On ribosome-binding factor A from the Patescibacteria group, the surface this nanobody covers runs from a helix through a polar loop onto two strands and a neighboring loop. It mixes charged side chains with exposed hydrophobic ones.

The target: MSGHRDQAEEALLMRLAARYIAREANRDSLITPTRATLAPGRTKATVYVSVFPDTAVESALSFLRRRQHDFFEFLKKESRLSPIPGVRFEFDLGEKNRQHLDDISRKL

The starting nanobody: EVQLVESGGGLVQPGGSLRLSCTTSTSISSLMFMGWYRQAPGKQRELVASIMSSGGIYYADSMKGRFTISRDNARNTVFLEMNNLTTEDTAVYYCNAAARISANTARQYWGQGTQVTVSS

Computed backbone of the complex, before any changes:
């Protein structure tokens, strides 16, 4: 249903969210954007995230929600989106990102 | 490279208590979290408790206030105090930690496990 423009803007939103999150550093968790959806009219968007570890989901969402206005300002400075959407962050319940994890067993 | 060494497992009667320890080869403050998982025969590994770098603590619902996780940063050690043990707590208990590699990548580490057996 999204056209080429919507898909391109959703991909951009996801990349900018990843860059923003990396800049703002959260020592307890990895927060990874997994997808973005742009509402009709392009004034509102949702960026979905996965969180590692699972136990940090609520603290991660609180971290992002406190920064929604700052992220809006980041979008204004770092993109040419028109209009600039208000972005909300939600946990991606339908996609458990595997996280970029390497399991290493302890060896004696 | 992070090494985790568990100790404190053993045989205990129902109603008894055990204290597990896990010592890490690196500073605890450099890890995202440390915690404990367990695996009973024929079951999947399940989270027991974790403590975040920031100090936040999580317990699985099934522990019902019987288990306490804590840490001693100076000794690079995390503890699991287990009280009012039942046969359902019989499992291999694994120490677990993760270190951040990049903004979106972490490496997870596991100990070899320590057996806890609750039996009459």
């Amino acid at each position: 249903m999204s056209g080429h423009r919507d898909q391109a803007e959703e991909a951009l939103l996801m990349r900018l969210a990843a860059r923003y999150i990396a800049r703002e550093a959260n020592r307890d968790s990895l927060i990874t954007p997994t997808r973005a959806t742009l509402a009709p009219g392009r004034t509102k968007a949702t960026v979905y995230v996965s969180v590692f570890p699972d136990t940090a989901v609520e603290s991660a969402l609180s971290f992002l929600r406190r920064r929604q206005h700052d992220f809006f300002e980041f979008l204004k400075k770092e993109s040419r989106l028109s209009p600039i959407p208000g972005v909300r962050f939600e946990f991606d319940l339908g996609e458990k990102n595997r996280q970029h994890l390497d399991d290493i067993s302890r060896k004696l | 490279e992070v090494q985790l060494v568990e100790s404190g497992g053993g045989l205990v009667q129902p109603g008894g208590s055990l204290r597990l320890s896990c010592t890490t080869s690196t500073s605890i403050s450099s890890l995202m979290f440390m915690g404990w998982y367990r695996q009973a025969p024929g079951k999947q590994r399940e989270l027991v408790a974790s403590i975040m770098s920031s100090g936040g603590i999580y317990y699985a619902d099934s522990m019902k206030g019987r288990f306490t996780i804590s840490r001693d940063n100076a000794r690079n050690t995390v503890f699991l105090e287990m009280n009012n043990l039942t046969t359902e707590d019989t499992a291999v208990y694994y120490c677990n930690a993760a270190a951040r590699i990049s903004a979106n990548t972490a490496r997870q580490y596991w100990g070899q496990g320590t057996q806890v057996t609750v039996s009459s």

Every structure and every effect on binding here is computed, not measured. Residues are numbered sequentially along each chain, without an antibody numbering scheme. Each mutant is built on and compared with the incumbent, the best design so far, and CDR1, CDR2 and CDR3 are the nanobody's binding loops.

## Positions 29 and 102

If you change the binder's serine 29 to alanine and serine 102 to asparagine, what would you predict for binding? Essentially no change. In CDR1, Ala29 gives up only a glancing contact with target Arg27, while in CDR3 either residue just grazes target Leu30. The starting design stays.

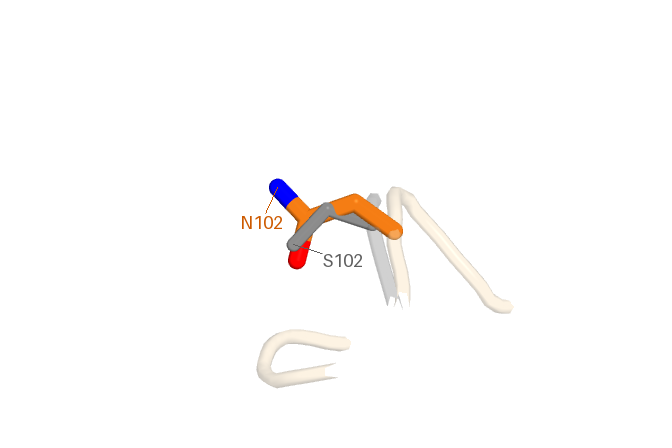
Serine 102 to asparagine, with the old side chain gray and the new one orange; target residues, blue in close-ups, are too distant to appear here. In every panel, a dashed line is a polar contact in that particular model; a bond that most other predictions lack is treated as absent in the text.

## Positions 33 and 107

Is phenylalanine 33 to aspartate, with arginine 107 to asparagine, predicted to improve on the incumbent? No, it is a big step backward. Phe33 in CDR1 lies against target Phe52 and Pro53, and Arg107 in CDR3 forms a salt bridge with target Asp102. The mutant has no reliable pose. A charge facing that hydrophobic patch is a plausible cause, though either change could contribute.

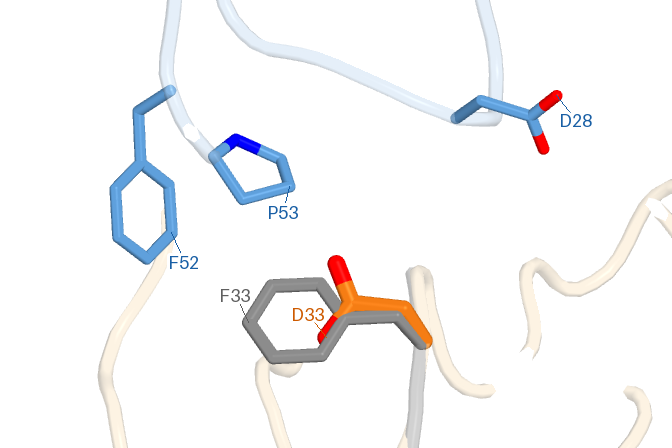
Phenylalanine 33 to aspartate, overlaid on the incumbent's pose beside target Asp28, Phe52 and Pro53.

## Position 50

Would serine 50 to alanine be expected to raise or lower binding? Lower it, most likely. Ser50 in CDR2 only brushes target Thr55, yet without its hydroxyl the binder cannot be placed with confidence. So faint a contact does not explain the loss.

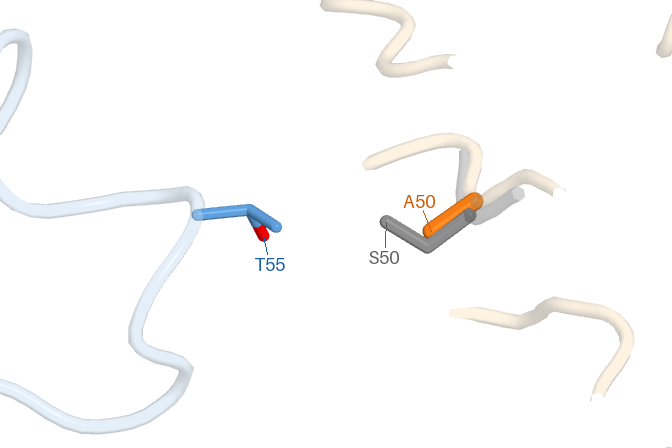
Serine 50 to alanine, near target Thr55.

## Position 54

What outcome would you anticipate from serine 54 to glycine? A decline in predicted binding. This CDR2 serine hydrogen-bonds to target Asp28 through both backbone and side chain, and glycine keeps only the backbone bond. New bonds from binder Ser29 and Ser53 to the same target loop apparently cannot replace the hydroxyl.

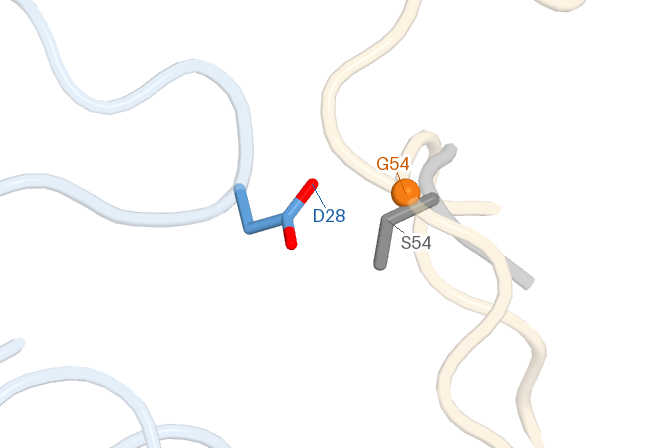
Serine 54 to glycine, beside target Asp28.

## Positions 52 and 105

Is a mutant with methionine 52 to phenylalanine and threonine 105 to serine predicted to be better? Yes, and it becomes the incumbent. In CDR2, the ring meets the same target residues as methionine, Asp28, Pro53 and Ala56, perhaps fitting more snugly for being flat and rigid. In CDR3, Ser105 still grazes target Leu30 but no longer His100. Neither change can be credited alone.

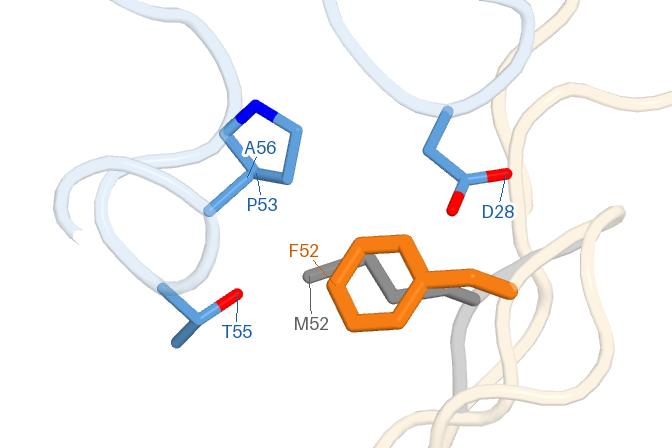
Methionine 52 to phenylalanine, among target Asp28, Pro53, Thr55 and Ala56.

## Positions 100 and 108

Should arginine 100 to methionine, with glutamine 108 to tyrosine, raise or lower predicted binding? Lower it sharply. In the incumbent's CDR3, Arg100 hydrogen-bonds to the backbone of target Asn26 and Ser29, and Gln108 rests on target Phe52. Methionine cannot make those bonds and tyrosine needs more room, either of which may be why no convincing pose emerges.

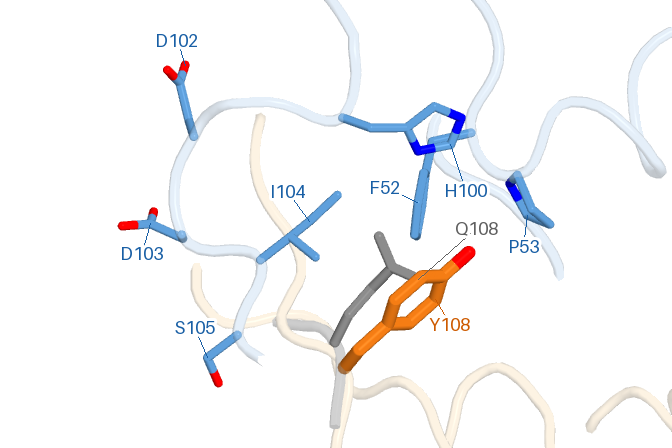
Glutamine 108 to tyrosine, near target Phe52, Pro53, Asp102 and Ile104.

## Positions 32 and 105

If you try methionine 32 to arginine and serine 105 to methionine, what would you expect? A steep predicted decline, with no dependable pose. Met32 in CDR1 lies along target Asp28, Ser29 and Leu30, while Ser105 hardly reaches that leucine. Arginine's charge may be hard to bury even near an aspartate, but the added bulk at 105 could also matter.

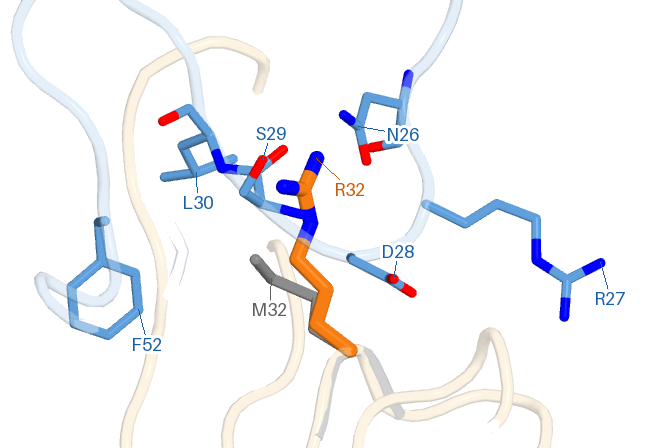
Methionine 32 to arginine, overlaid on the incumbent's pose beside target Asn26 through Leu30 and Phe52.

## Positions 58 and 100

Does tyrosine 58 to serine, with arginine 100 to threonine, improve the prediction? No, it is far worse, and the pose becomes uncertain. Tyr58 in CDR2 leans on target Thr55, and Arg100 reaches the backbone of target Asn26 and Ser29. Both replacements are probably too short for those jobs.

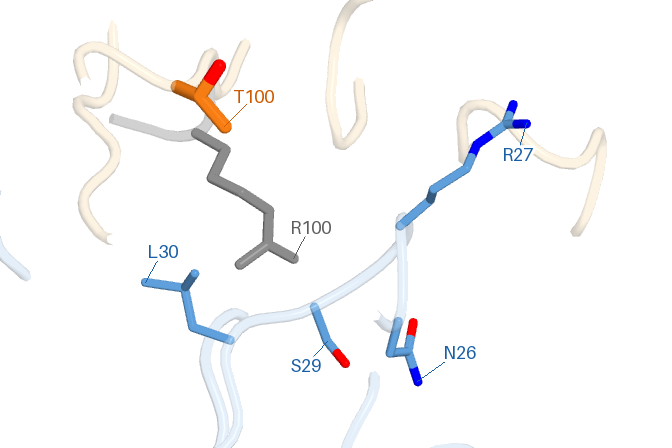
Arginine 100 to threonine, overlaid on the incumbent's pose near target Asn26, Arg27, Ser29 and Leu30.

## Position 104

Would asparagine 104 to phenylalanine be expected to strengthen or weaken binding? Strengthen it, most likely. This CDR3 asparagine only skims target Leu30 and Thr32, whereas the ring settles against target Ala18, Ile31, Thr32 and Pro33. Covering that largely hydrophobic surface between helix and strand probably explains the gain. The mutant becomes the incumbent.

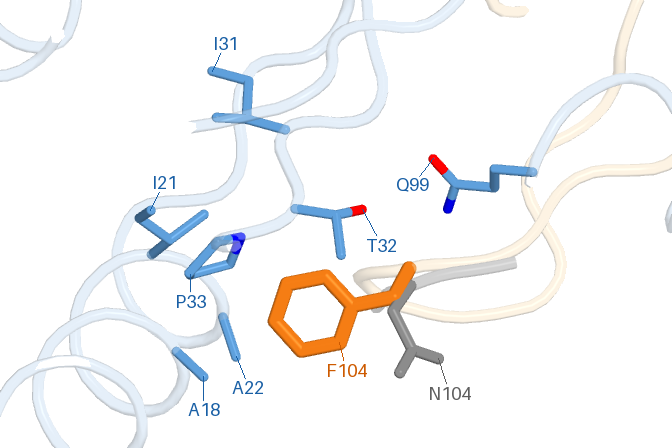
Asparagine 104 to phenylalanine, among target Ala18, Ile31, Thr32 and Pro33.

## Positions 32 and 107

What would you anticipate from methionine 32 to phenylalanine plus arginine 107 to isoleucine? A large drop in predicted binding. Phe32 keeps methionine's partners and adds target Phe52 and Pro53, and Ile107 meets target Ile104 where the incumbent's arginine has no lasting contact. However, binder Ser53 loses its backbone bond to target Asp28, and binder Ala98 leaves target Phe52. The new contacts may cost more useful ones.

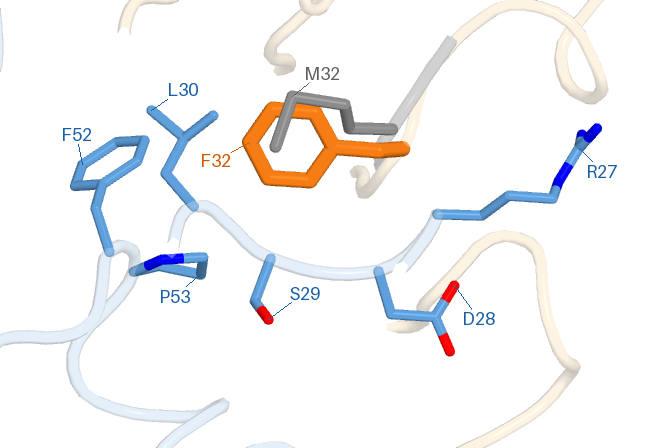
Methionine 32 to phenylalanine, beside target Arg27 through Leu30, Phe52 and Pro53.

## Positions 52 and 58

Is changing the binder's phenylalanine 52 to leucine and tyrosine 58 to phenylalanine a predicted improvement? No, it is roughly equal, so the incumbent stays. Leu52 keeps target Asp28 and Ala56 but loses Pro53, with small packing shifts elsewhere. Phe58 still rests on target Thr55, suggesting that the tyrosine hydroxyl is dispensable.

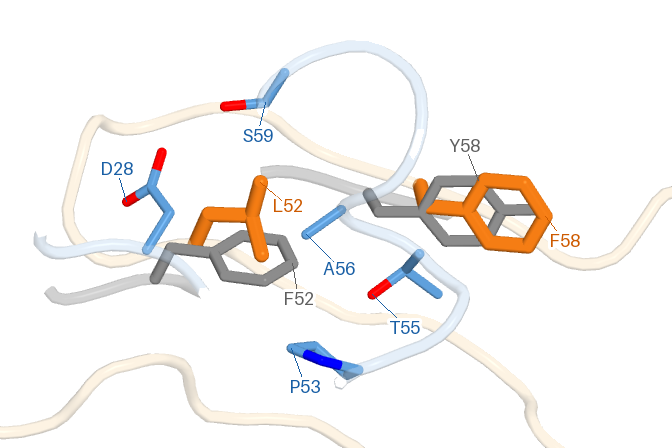
Phenylalanine 52 to leucine and tyrosine 58 to phenylalanine, near target Asp28, Pro53, Thr55 and Ala56.

## Positions 106 and 108

Would alanine 106 to proline, with glutamine 108 to glutamate, raise or lower modelled binding? Lower it, most likely. Both CDR3 positions still touch target Phe52, and 106 keeps target Leu30, so the contacts offer little explanation. Proline may strain the loop, or glutamate's charge may sit poorly against the ring.

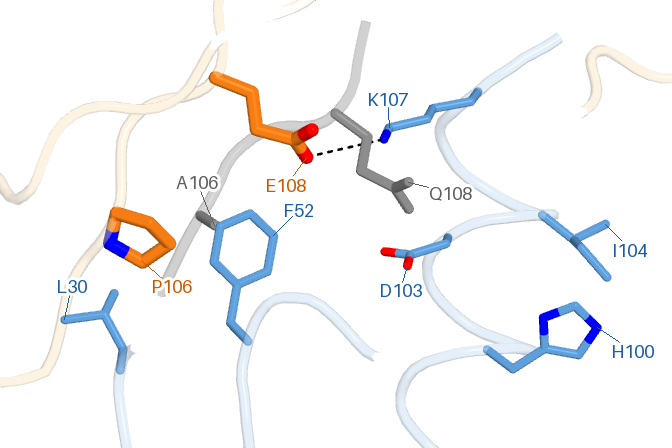
Alanine 106 to proline and glutamine 108 to glutamate, near target Leu30, Phe52 and Asp103.

## Position 32

If you try methionine 32 to phenylalanine alone, what would you expect? A large predicted decline. The ring gains target Phe52 and Pro53 but leaves Asp28, and binder Ser53 again loses its backbone bond to that aspartate. In this setting, the bulkier residue seems to loosen the hold on the target's polar loop.

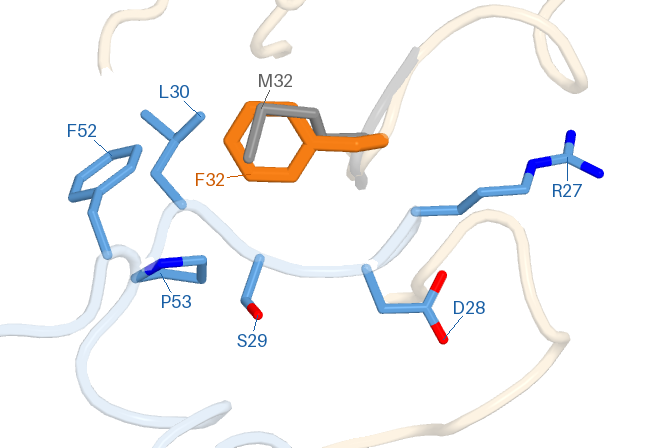
Methionine 32 to phenylalanine, with target Asp28, Ser29, Leu30, Phe52 and Pro53.

## Position 107

Is arginine 107 to isoleucine alone predicted to beat the incumbent? No, they are about level, and the change is not kept. Isoleucine contacts target Asp102 and Ile104 where arginine has no steady partner, and binder Gln108 gains a hydrogen bond to target Asp103, all without evident benefit. This points to Phe32 as the trouble in the earlier pairing.

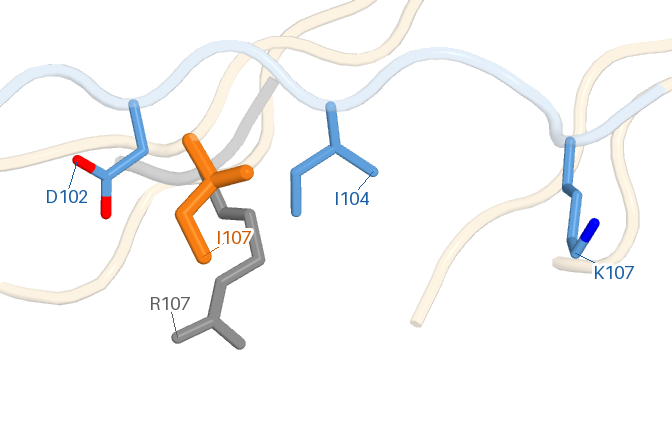
Arginine 107 to isoleucine, near target Asp102, Ile104 and Lys107.

## Positions 32 and 34

Would methionine 32 to phenylalanine, with methionine 34 to valine, be expected to raise or lower binding? Raise it, and both changes join the incumbent. Phe32 now keeps target Asp28, Ser29 and Leu30 and adds Arg27. Binder Ser53 retains its backbone bond, although Arg100 and Ala106 lose their packing against target Leu30.

Neither residue at 34 has a steady target contact, yet valine is all that separates this mutant from Phe32 alone. The smaller side chain may give CDR1 room to seat the ring differently.

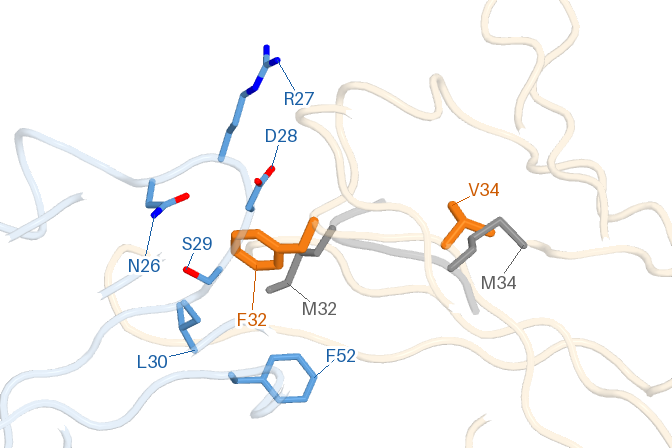
Methionine 32 to phenylalanine and methionine 34 to valine, with target Asn26 through Leu30 and Phe52.

## Positions 104 and 107

What would you predict for phenylalanine 104 to asparagine with arginine 107 to tryptophan? A severe decline, with no trustworthy pose. Replacing Arg107 removes a positive charge near target Arg106, but the mutant also surrenders the ring that covers target Ala18, Ile31, Thr32 and Pro33. That loss probably hurts, and tryptophan's bulk may add to it.

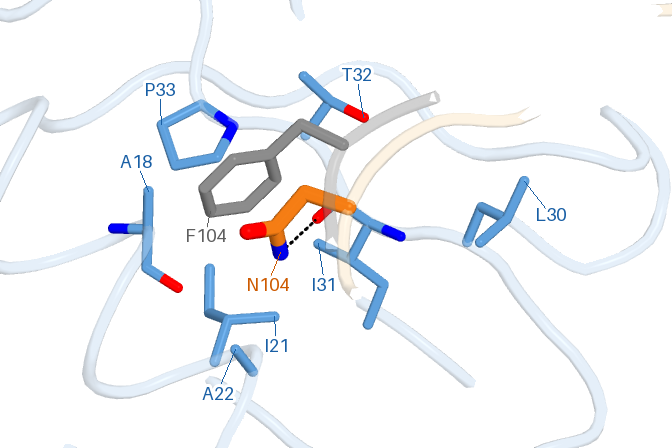
Phenylalanine 104 to asparagine, among target Ala18, Ile31, Thr32 and Pro33.

## Positions 33 and 53

Is phenylalanine 33 to lysine, with serine 53 to tyrosine, a predicted improvement? No, it is a major setback that leaves the pose unresolved. Lysine puts a charge where Phe33 meets target Phe52 and Pro53. Tyrosine may crowd the spot where little Ser53 touches target Arg27 and makes its backbone bond to Asp28.

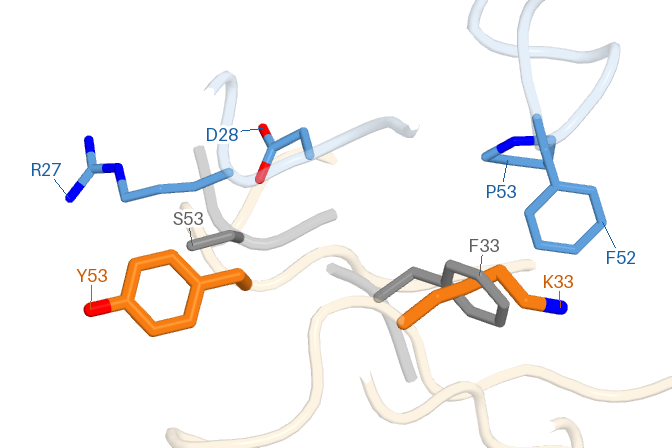
Serine 53 to tyrosine and phenylalanine 33 to lysine, near target Arg27, Asp28, Phe52 and Pro53.

## Positions 31 and 58

Should leucine 31 to valine, with tyrosine 58 to glutamine, raise or lower computed binding? Lower it considerably. Val31 loses a faint contact with target Arg27, while Gln58 keeps target Thr55 and even bonds to its backbone. Other contacts form too, but binder Phe32 and Ser53 leave target Arg27, and binder Phe33 leaves target Phe52. That disrupted packing may outweigh the gains.

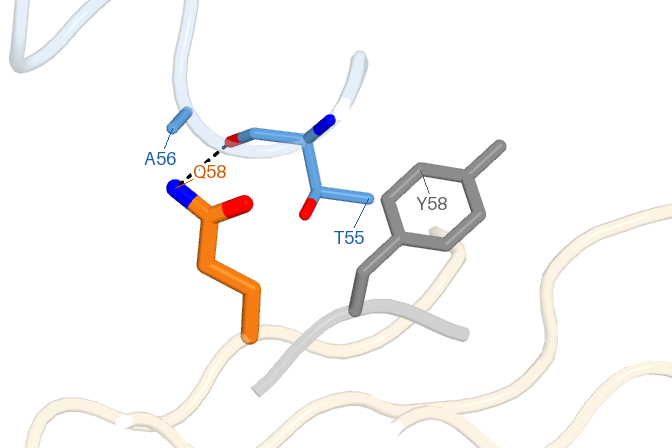
Tyrosine 58 to glutamine, beside target Thr55 and Ala56.

## Positions 53 and 104

If you change serine 53 to aspartate and phenylalanine 104 to leucine, what would you anticipate? A large predicted decline, with a shifted pose. Asp53 loses serine's backbone bond to target Asp28, possibly through repulsion between the acids, and scarcely reaches Arg27. Leu104 keeps target Ala18 and makes a backbone bond to Thr32, but trades the ring's strand packing for Ile21 and Ala22 on the helix. Binder Phe32 also lets go of target Arg27 and Asp28.

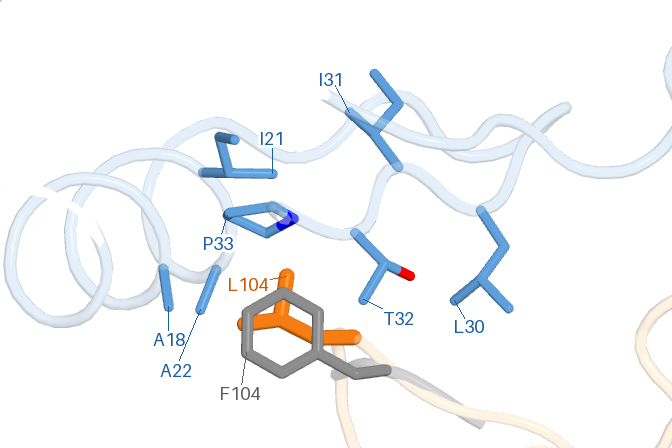
Phenylalanine 104 to leucine, among target Ala18, Ile21, Ala22 and Thr32.

## What this target wants

The best design carries methionine 32 to phenylalanine, methionine 34 to valine, methionine 52 to phenylalanine, asparagine 104 to phenylalanine and threonine 105 to serine. It is predicted to bind far better than the starting nanobody, with a confidently modelled interface.

Its sequence: EVQLVESGGGLVQPGGSLRLSCTTSTSISSLFFVGWYRQAPGKQRELVASIFSSGGIYYADSMKGRFTISRDNARNTVFLEMNNLTTEDTAVYYCNAAARISAFSARQYWGQGTQVTVSS

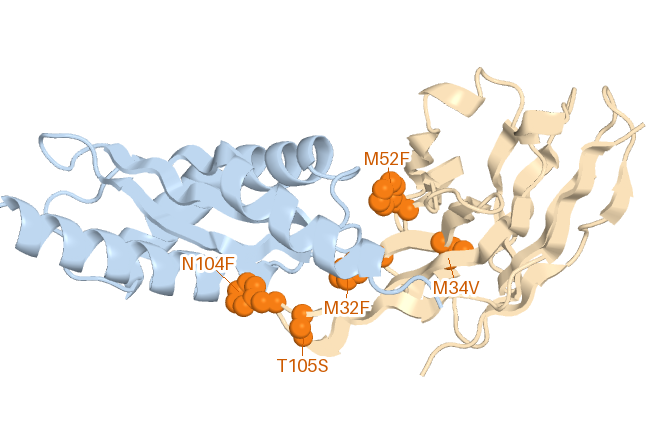
The final complex, with the target pale blue, the binder pale orange and side chains that differ from the start as orange spheres.

The predictions favor hydrophobic cover on two target patches. Between helix and strand, around target Ala18 and Pro33, they favor phenylalanine at binder position 104. Along the target's stretch from Phe52 to Ala56, they favor rings at binder positions 33 and 58 and a phenylalanine, or perhaps leucine, at 52.

At the target's Asn26 to Ser29 loop, they favor hydrogen bonds from binder Ser53, Ser54 and Arg100. Binder Phe32 fits here too, but only alongside Val34, so a side chain has to be judged together with its neighbors.

The changes to avoid, as far as the often paired mutants can tell, are charges against the hydrophobic patches, loss of the ring at 58 or 104, removal of the hydroxyl at 50 or 54, and anything that sacrifices a bond to target Asp28 for extra contact elsewhere.